# A Minibinder on Pyridoxamine 5'-Phosphate Oxidase

The surface covered by this binder combined a hydrophobic patch, acidic side chains and exposed backbone. It belonged to pyridoxamine 5'-phosphate oxidase from Candidatus Methanoplasma termitum.

Target sequence: MYEQVKKMERFMEILNANRVMNLATSSNDKPRSSIMEYVMIGDSMFFGTDPGSIKGNNLAKNPKLSLTVGGMPAYLALDGKATEAGKKDAEAYNKVLLERHPEFKQFIESGMMKLKVFKVVIDTVYLTEGHGPAKVIKVGK

Starting binder, 64 residues: MSEDERVTRDEAREVAERFAEQNDVTPRLFELFVAFARAVVPEDEGEYTASELTQLLRDLDSVL

Modelled complex:
């Protein structure tokens, strides 16, 4: 229990200290790797993508994903799935996105940037620090 | 063009076209990258180097 709490704190620390992930999606046995920004809203991880992109099409057919955040000496790998964000969470995502990238505003408002916002539903986290084996955190079922 | 020199609007278009071709994007996203690059570079004055503009394009790509 106490070690699980410390792993959760470290996992959240890495998520809150970063803005970029490497995201893996797939459909029909065809994987796709992408570099994606993400946003933390509370304790939940969100990202947006163009629904017409390869990763957008993959997630429409198969919600399963894997991702990594961070890099040596410490990073996490995460298995989970994407679920479409509710309206309030999507609005909060867009607000943070525009705070980071005010230059995107006119393209979002005009509809040239078409973003579907996803919440990451975490199943398992693998935390790597230094040389030792990854520490495993089961979050979902 | 030199990575350290500030780009004109025409040069910004070329940077965005090269970026979009290297990333095998859809025609609609290609138009977005080009429109974006032209919008962030002032018409009469270069604000960004090619390297800085490429980073802005990577930031855009990372949310698409």

The binder's second helix lay against target F104, F107 and M112 and reached the loop around D50, while its third helix and tail met E37, L97 and T49. Below, edited positions are always the binder's, and the residues they touch are the target's. All structures were predicted, and every effect comes from a computed assessment of the interface, not a measurement. Each candidate was built on, and compared with, the best design so far.

## The D50 loop and the aromatic patch

The first candidate changed T to E at position 26, L to A at 29 and D to A at 59. Loop residue T26 had no stable partner, L29 touched D50, and D59 lay against H101 near E37. With these edits, binding was predicted to be better, and all were kept. E26 met S53 and I54, hydrogen-bonding to the I54 backbone, while A29 lost contact. A59 only grazed the target, plausibly relieving repulsion from E37.

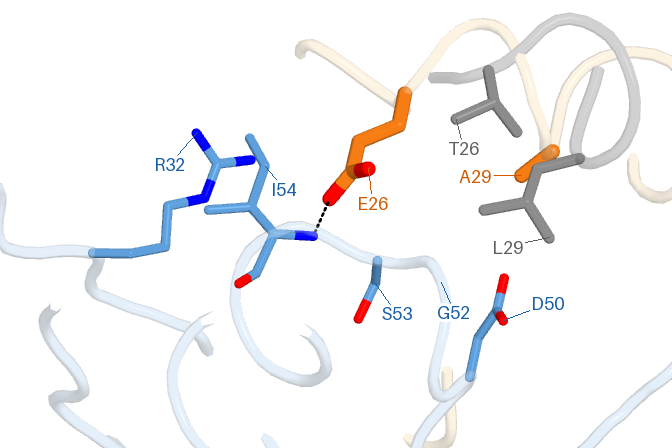
T to E at 26 and L to A at 29 near target D50, S53 and I54, with old side chains gray, new ones orange and target residues blue. Throughout, dashed lines are the polar contacts of just the one model drawn; the discussion ignores those that don't recur across predictions.

Next came A to W at position 35, which touched M112, and F to H at 36, which rested on E103, F104 and F107. The computed effect on binding was strongly unfavorable. No reliable binding mode emerged, perhaps because of crowding at 35 or polarity at 36.

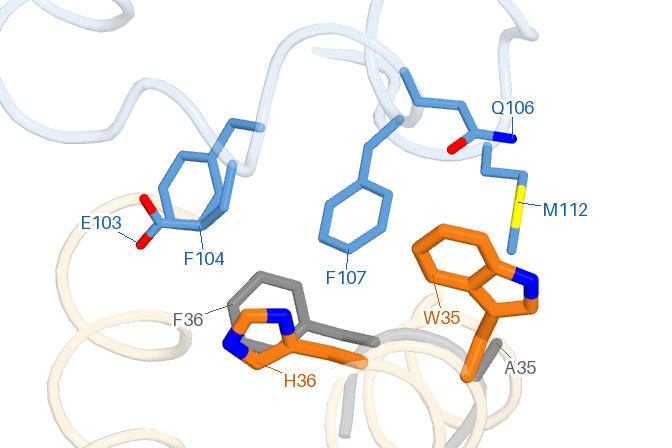
A to W at 35 and F to H at 36, with target F104, F107 and M112.

In the third helix, L to R at position 56 accompanied V to T at 63. L56 had touched E103, and V63 had touched E37, L97 and F104. Predicted affinity went up, and both edits were retained. R56 formed a salt bridge with E103, while T63 left E37 and added M113 and L115. Either charge pairing or repacking could have helped.

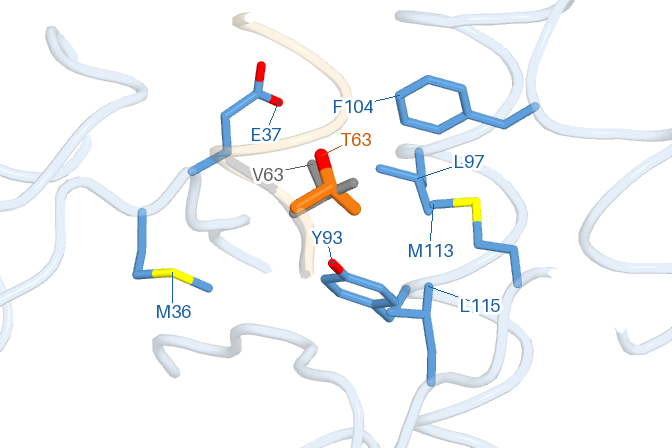
V to T at 63, among target L97, F104, M113 and L115.

Another candidate changed E to Y at position 26, beside S53 and I54, and V to I at 40, beside E103. The modelled outcome for target engagement was a loss. I40 still touched E103, but Y26 traded the I54 hydrogen bond for one to D50, and binder R28 left G52. The earlier loop arrangement apparently fitted better.

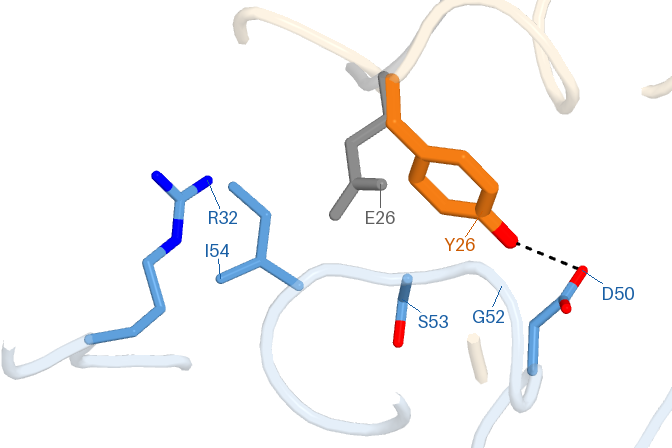
E to Y at 26, near target D50, G52, S53 and I54.

## The tail and the second helix

F to H at position 36, on the aromatic patch, joined R to K at 56, paired with E103, and L to Q at 64. L64 had touched M113 and hydrogen-bonded through its backbone to T49, D50 and K55. Binding was expected to be much poorer. H36 and K56 kept their partners, but Q64 lost D50 and M113, and binder T63 left L97, F104 and L115, suggesting an unseated tail.

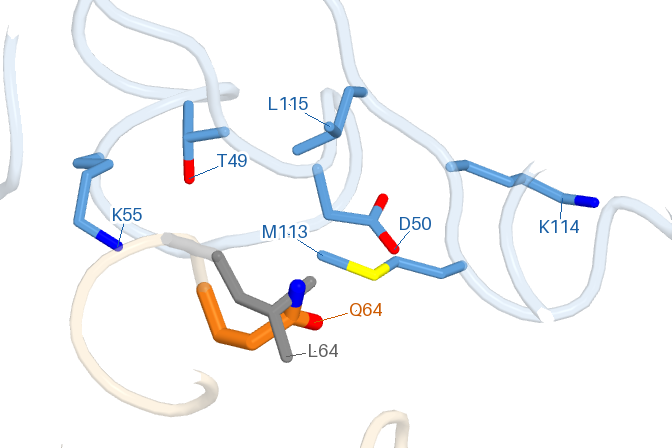
L to Q at 64, with target T49, D50, K55 and M113.

The next edits were R to Y at position 28, A to E at 59 and L to Y at 64. R28 had paired with D50, A59 had grazed E37, H101 and F104, and L64 had held T49, D50, K55 and M113. The predicted effect was very unfavorable. Y28 packed against the loop without a salt bridge, E59 found no partner, and Y64 gained packing but lost the D50 backbone bond. Packing seemingly could not replace those polar links.

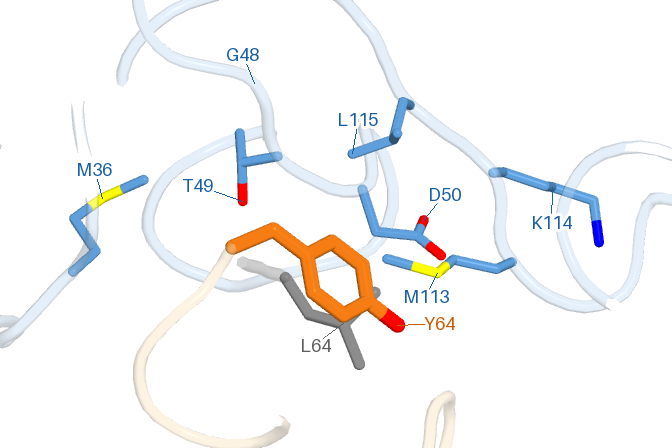
L to Y at 64, with target T49, D50, M113 and L115.

E to Y at position 26, by I54, was combined with A to R at 35, by M112, and L to N at 64, by T49, D50, K55 and M113. Predicted affinity fell sharply. The binder shifted: Y26 lost I54, R35 still touched M112, and N64 kept only the D50 bond. A small polar residue may have anchored the tail poorly.

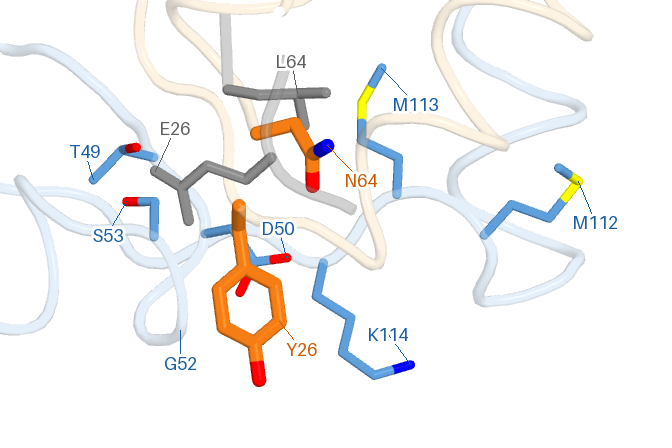
L to N at 64 and E to Y at 26, with target D50, S53 and M113.

A to V at position 35, against M112, came with F to R at 36, against E103, F104 and F107. The computed outcome was a large loss. The binder could not be placed with confidence, and a charged side chain probably suited the aromatic patch badly.

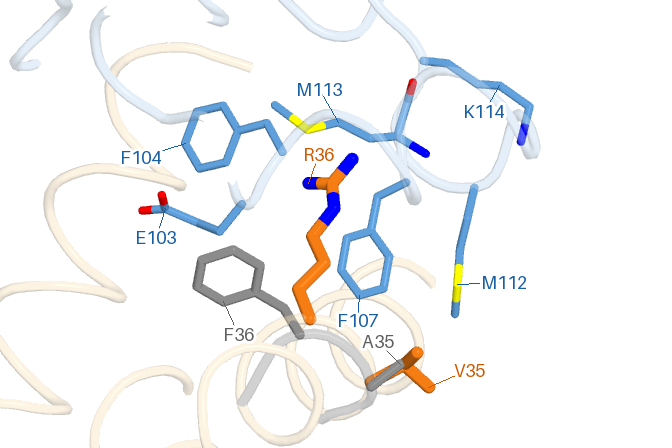
A to V at 35 and F to R at 36, laid onto the earlier design's pose beside target F104, F107 and M112.

## Around D50 and M112

A to H at position 29, E to K at 43 and L to V at 53 all replaced residues without lasting target contacts. Binding was predicted to improve, and all three were carried forward. Only H29 reached the target, packing against and hydrogen-bonding to D50. That was the likeliest benefit, though it was not isolated. Binder R56 meanwhile lost its salt bridge to E103, which was apparently dispensable.

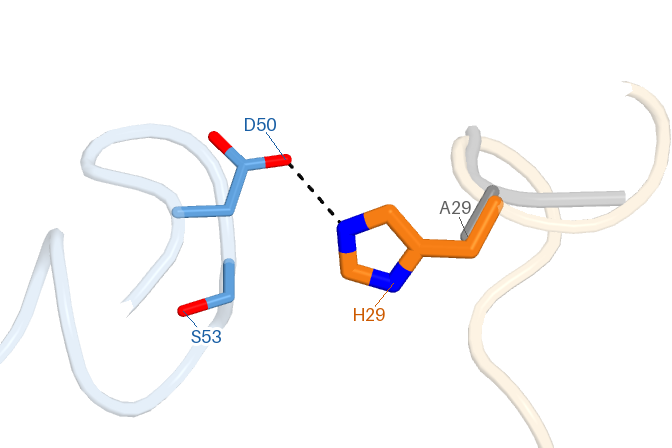
A to H at 29, beside target D50 and S53.

R to E at position 28, the partner of D50, accompanied A to Y at 35, on M112, and L to T at 60, on F104 and M113. The modelled effect on binding was severely unfavorable. No dependable pose was found. An acid facing D50, extra bulk and reduced hydrophobic packing were all possible causes.

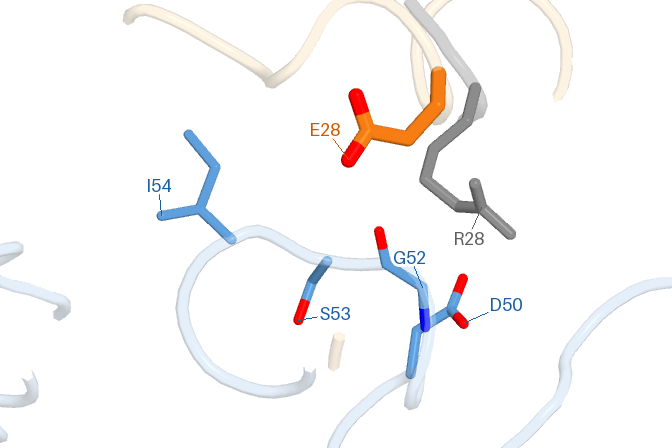
R to E at 28, near target D50, G52 and S53.

E to T at position 26, by S53 and I54, joined E to F at 31 and A to F at 35, both on M112. Predicted affinity went down. T26 lost the target loop, F31 merely brushed M112, and F35 gained no new partner, so the rings seemingly offered little compensation.

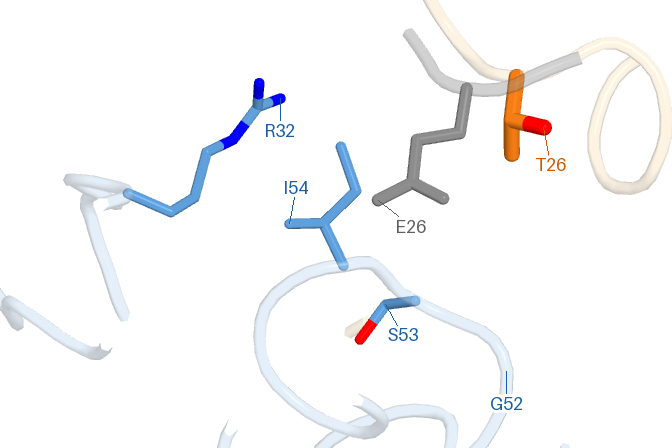
E to T at 26, near target S53 and I54.

## The E37 strand and the L97 pocket

One candidate changed F to L at position 36, on the aromatic patch; A to S at 59, at the fringe near H101; and T to V at 63, against L97, F104, M113 and L115. The predicted outcome for engagement was a loss. L36 and S59 kept the same neighbors, while V63 exchanged M113 and L115 for E37. That shift or the missing ring could have been responsible.

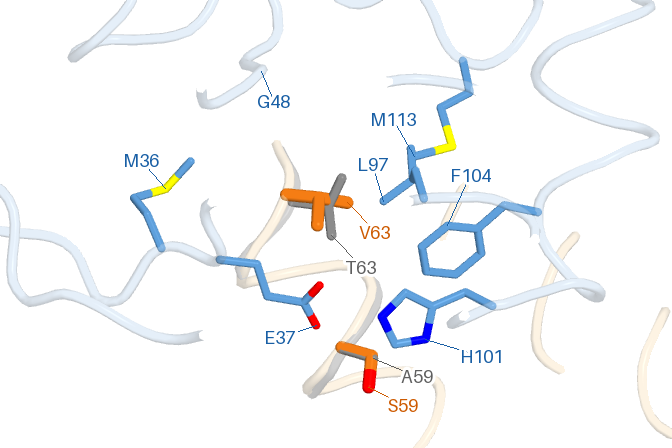
T to V at 63 and A to S at 59, with target E37, L97, H101 and F104.

A to V at position 50, away from the target, was paired with S to L at 62, whose backbone bonded to that of E37. Binding was expected to be comparable, and neither edit was kept. V50 remained uninvolved. L62 preserved the bond and added packing on target I35 and E37, suggesting that its backbone mattered more than its side chain.

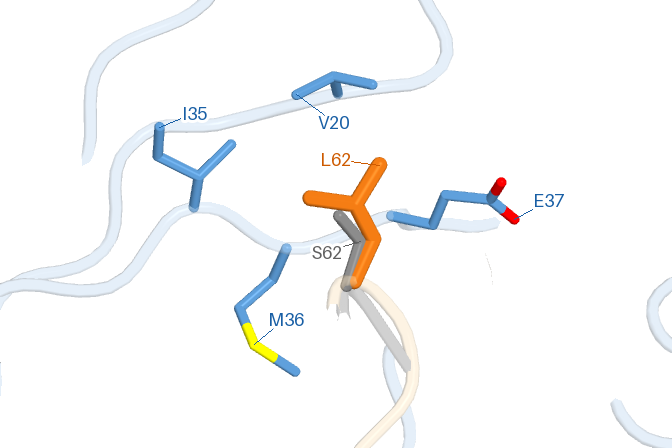
S to L at 62, beside target I35 and E37.

R to Q at position 28, paired with D50, came with A to M at 35, on M112, and T to F at 63, in the pocket by L97. The computed effect was strongly unfavorable. M35 and F63 gained contacts, but Q28 and binder E26 both let go of the D50 loop, which probably outweighed those gains.

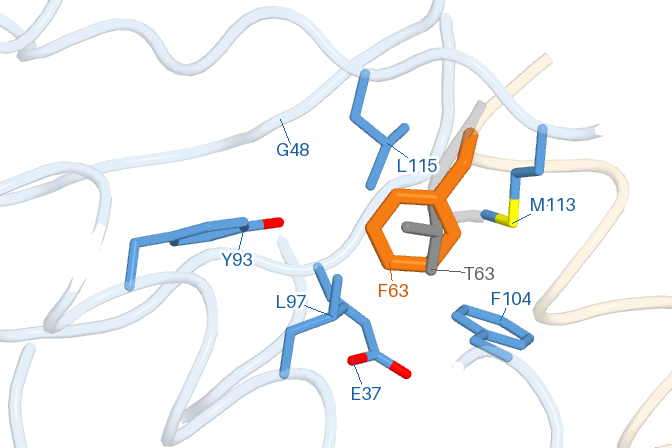
T to F at 63, among target L97, F104, M113 and L115.

E to D at position 26, by I54, joined A to D at 59, near H101, and S to L at 62, bonded to E37. Predicted affinity declined. L62 kept its bond, the shorter D26 lost contact, and D59 touched H101 but approached acidic E103. Since L62 had seemed neutral earlier, the aspartates were the likelier causes.

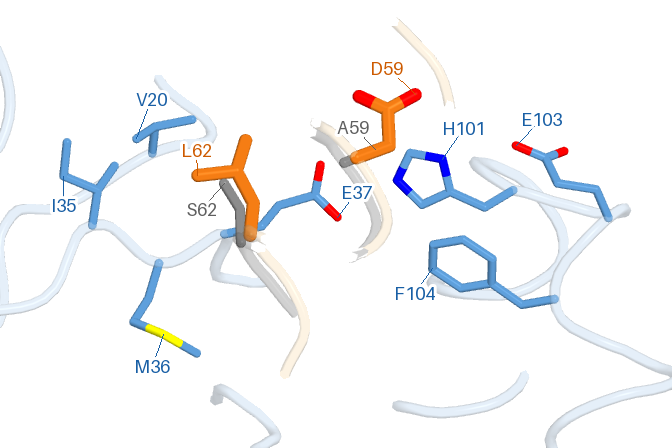
S to L at 62 and A to D at 59, with target I35, E37, H101 and E103.

A to D at position 59, near H101, was then combined with T to V at 63, in the L97 pocket. The modelled outcome was a loss. D59 sat near both E37 and E103, and V63 lost L97 and L115, pointing to repulsion, looser packing or both.

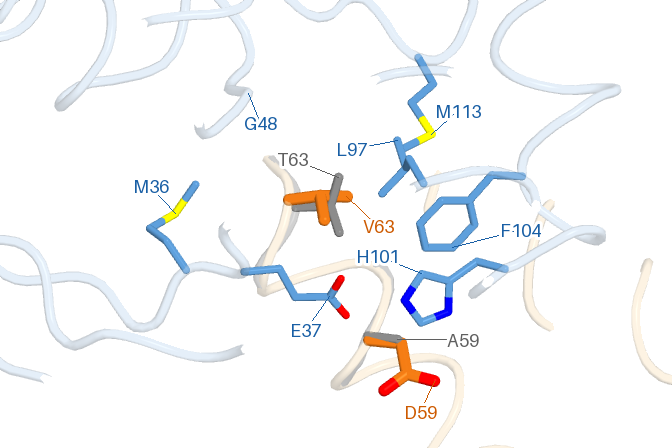
T to V at 63 and A to D at 59, with target E37, L97 and H101.

## Across the F107 face

R to T at position 28, paired with D50, accompanied L to W at 32, on F107, M112 and M113, and T to L at 63, in the L97 pocket. Binding was predicted to be far poorer. The complex had no trustworthy arrangement, possibly reflecting the lost charge and two enlarged side chains.

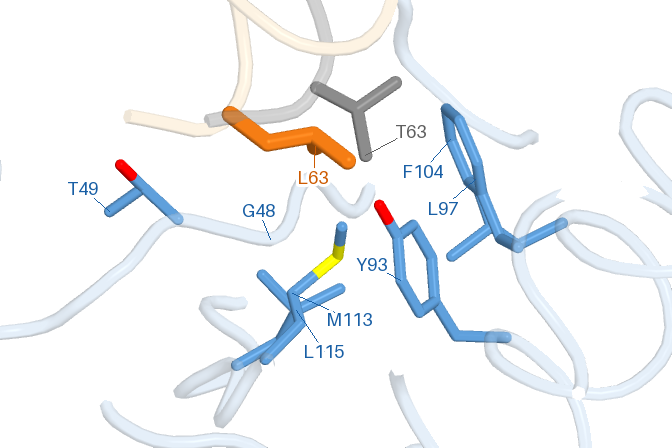
T to L at 63, among target L97, F104 and L115.

L to F at position 32, F to N at 36 and A to W at 39 each replaced a residue touching F107. The predicted effect was very unfavorable. Placement of the binder became uncertain, perhaps because the helix no longer matched the patch in shape or polarity.

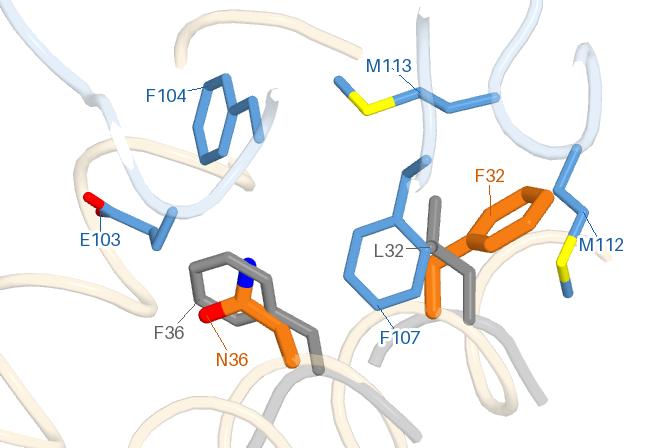
L to F at 32 and F to N at 36, with target F104, F107 and M112.

E to P at position 26, by S53 and I54, came with A to H at 35, on M112. Predicted affinity went down. H35 additionally reached F107, but P26 had no stable contact, so losing the I54 bond was a plausible cause.

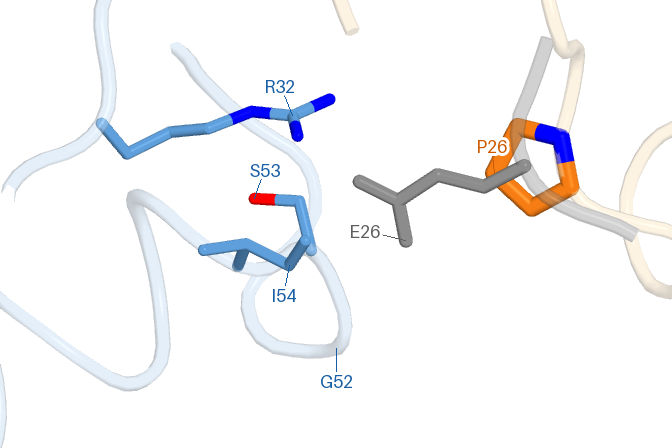
E to P at 26, near target S53 and I54.

## The whole interface

The overall best was the candidate that introduced H29. Its interface was confidently modelled, and its predicted binding was far better than the starting binder's.

Final sequence: MSEDERVTRDEAREVAERFAEQNDVEPRHFELFVAFARAVVPKDEGEYTASEVTQRLRALDSTL

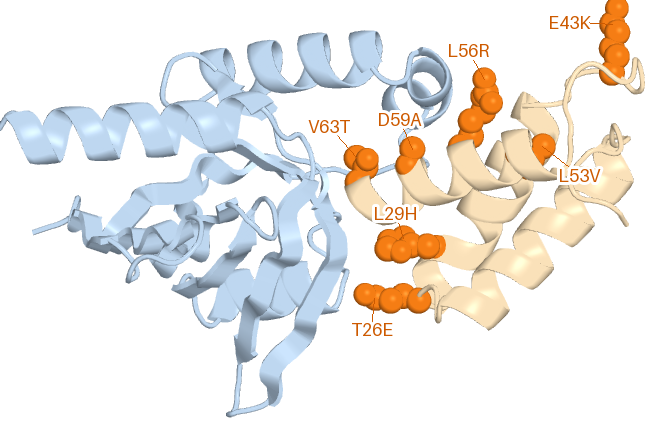
The final complex, with the target pale blue, the binder pale orange and side chains that differ from the start as orange spheres.

Because edits always came in groups, the preferences at single positions remained inferences. At the target's D50 loop, the predictions favored a polar set on the binder: E26, long enough to reach the I54 backbone, positively charged R28 and hydrogen-bonding H29. Over the hydrophobic patch they favored nonpolar L32, F36 and L60, with small A35 and A39. In the tail they favored compact T63 in the L97 pocket and L64 against M113, with backbone hydrogen bonds from positions 62 and 64.

The predictions argued against acids at binder position 59, near target E37 and E103, and against losing the charge at 28, replacing F36 or L64, or enlarging A35. Added bulk often brought more contacts without better predicted binding.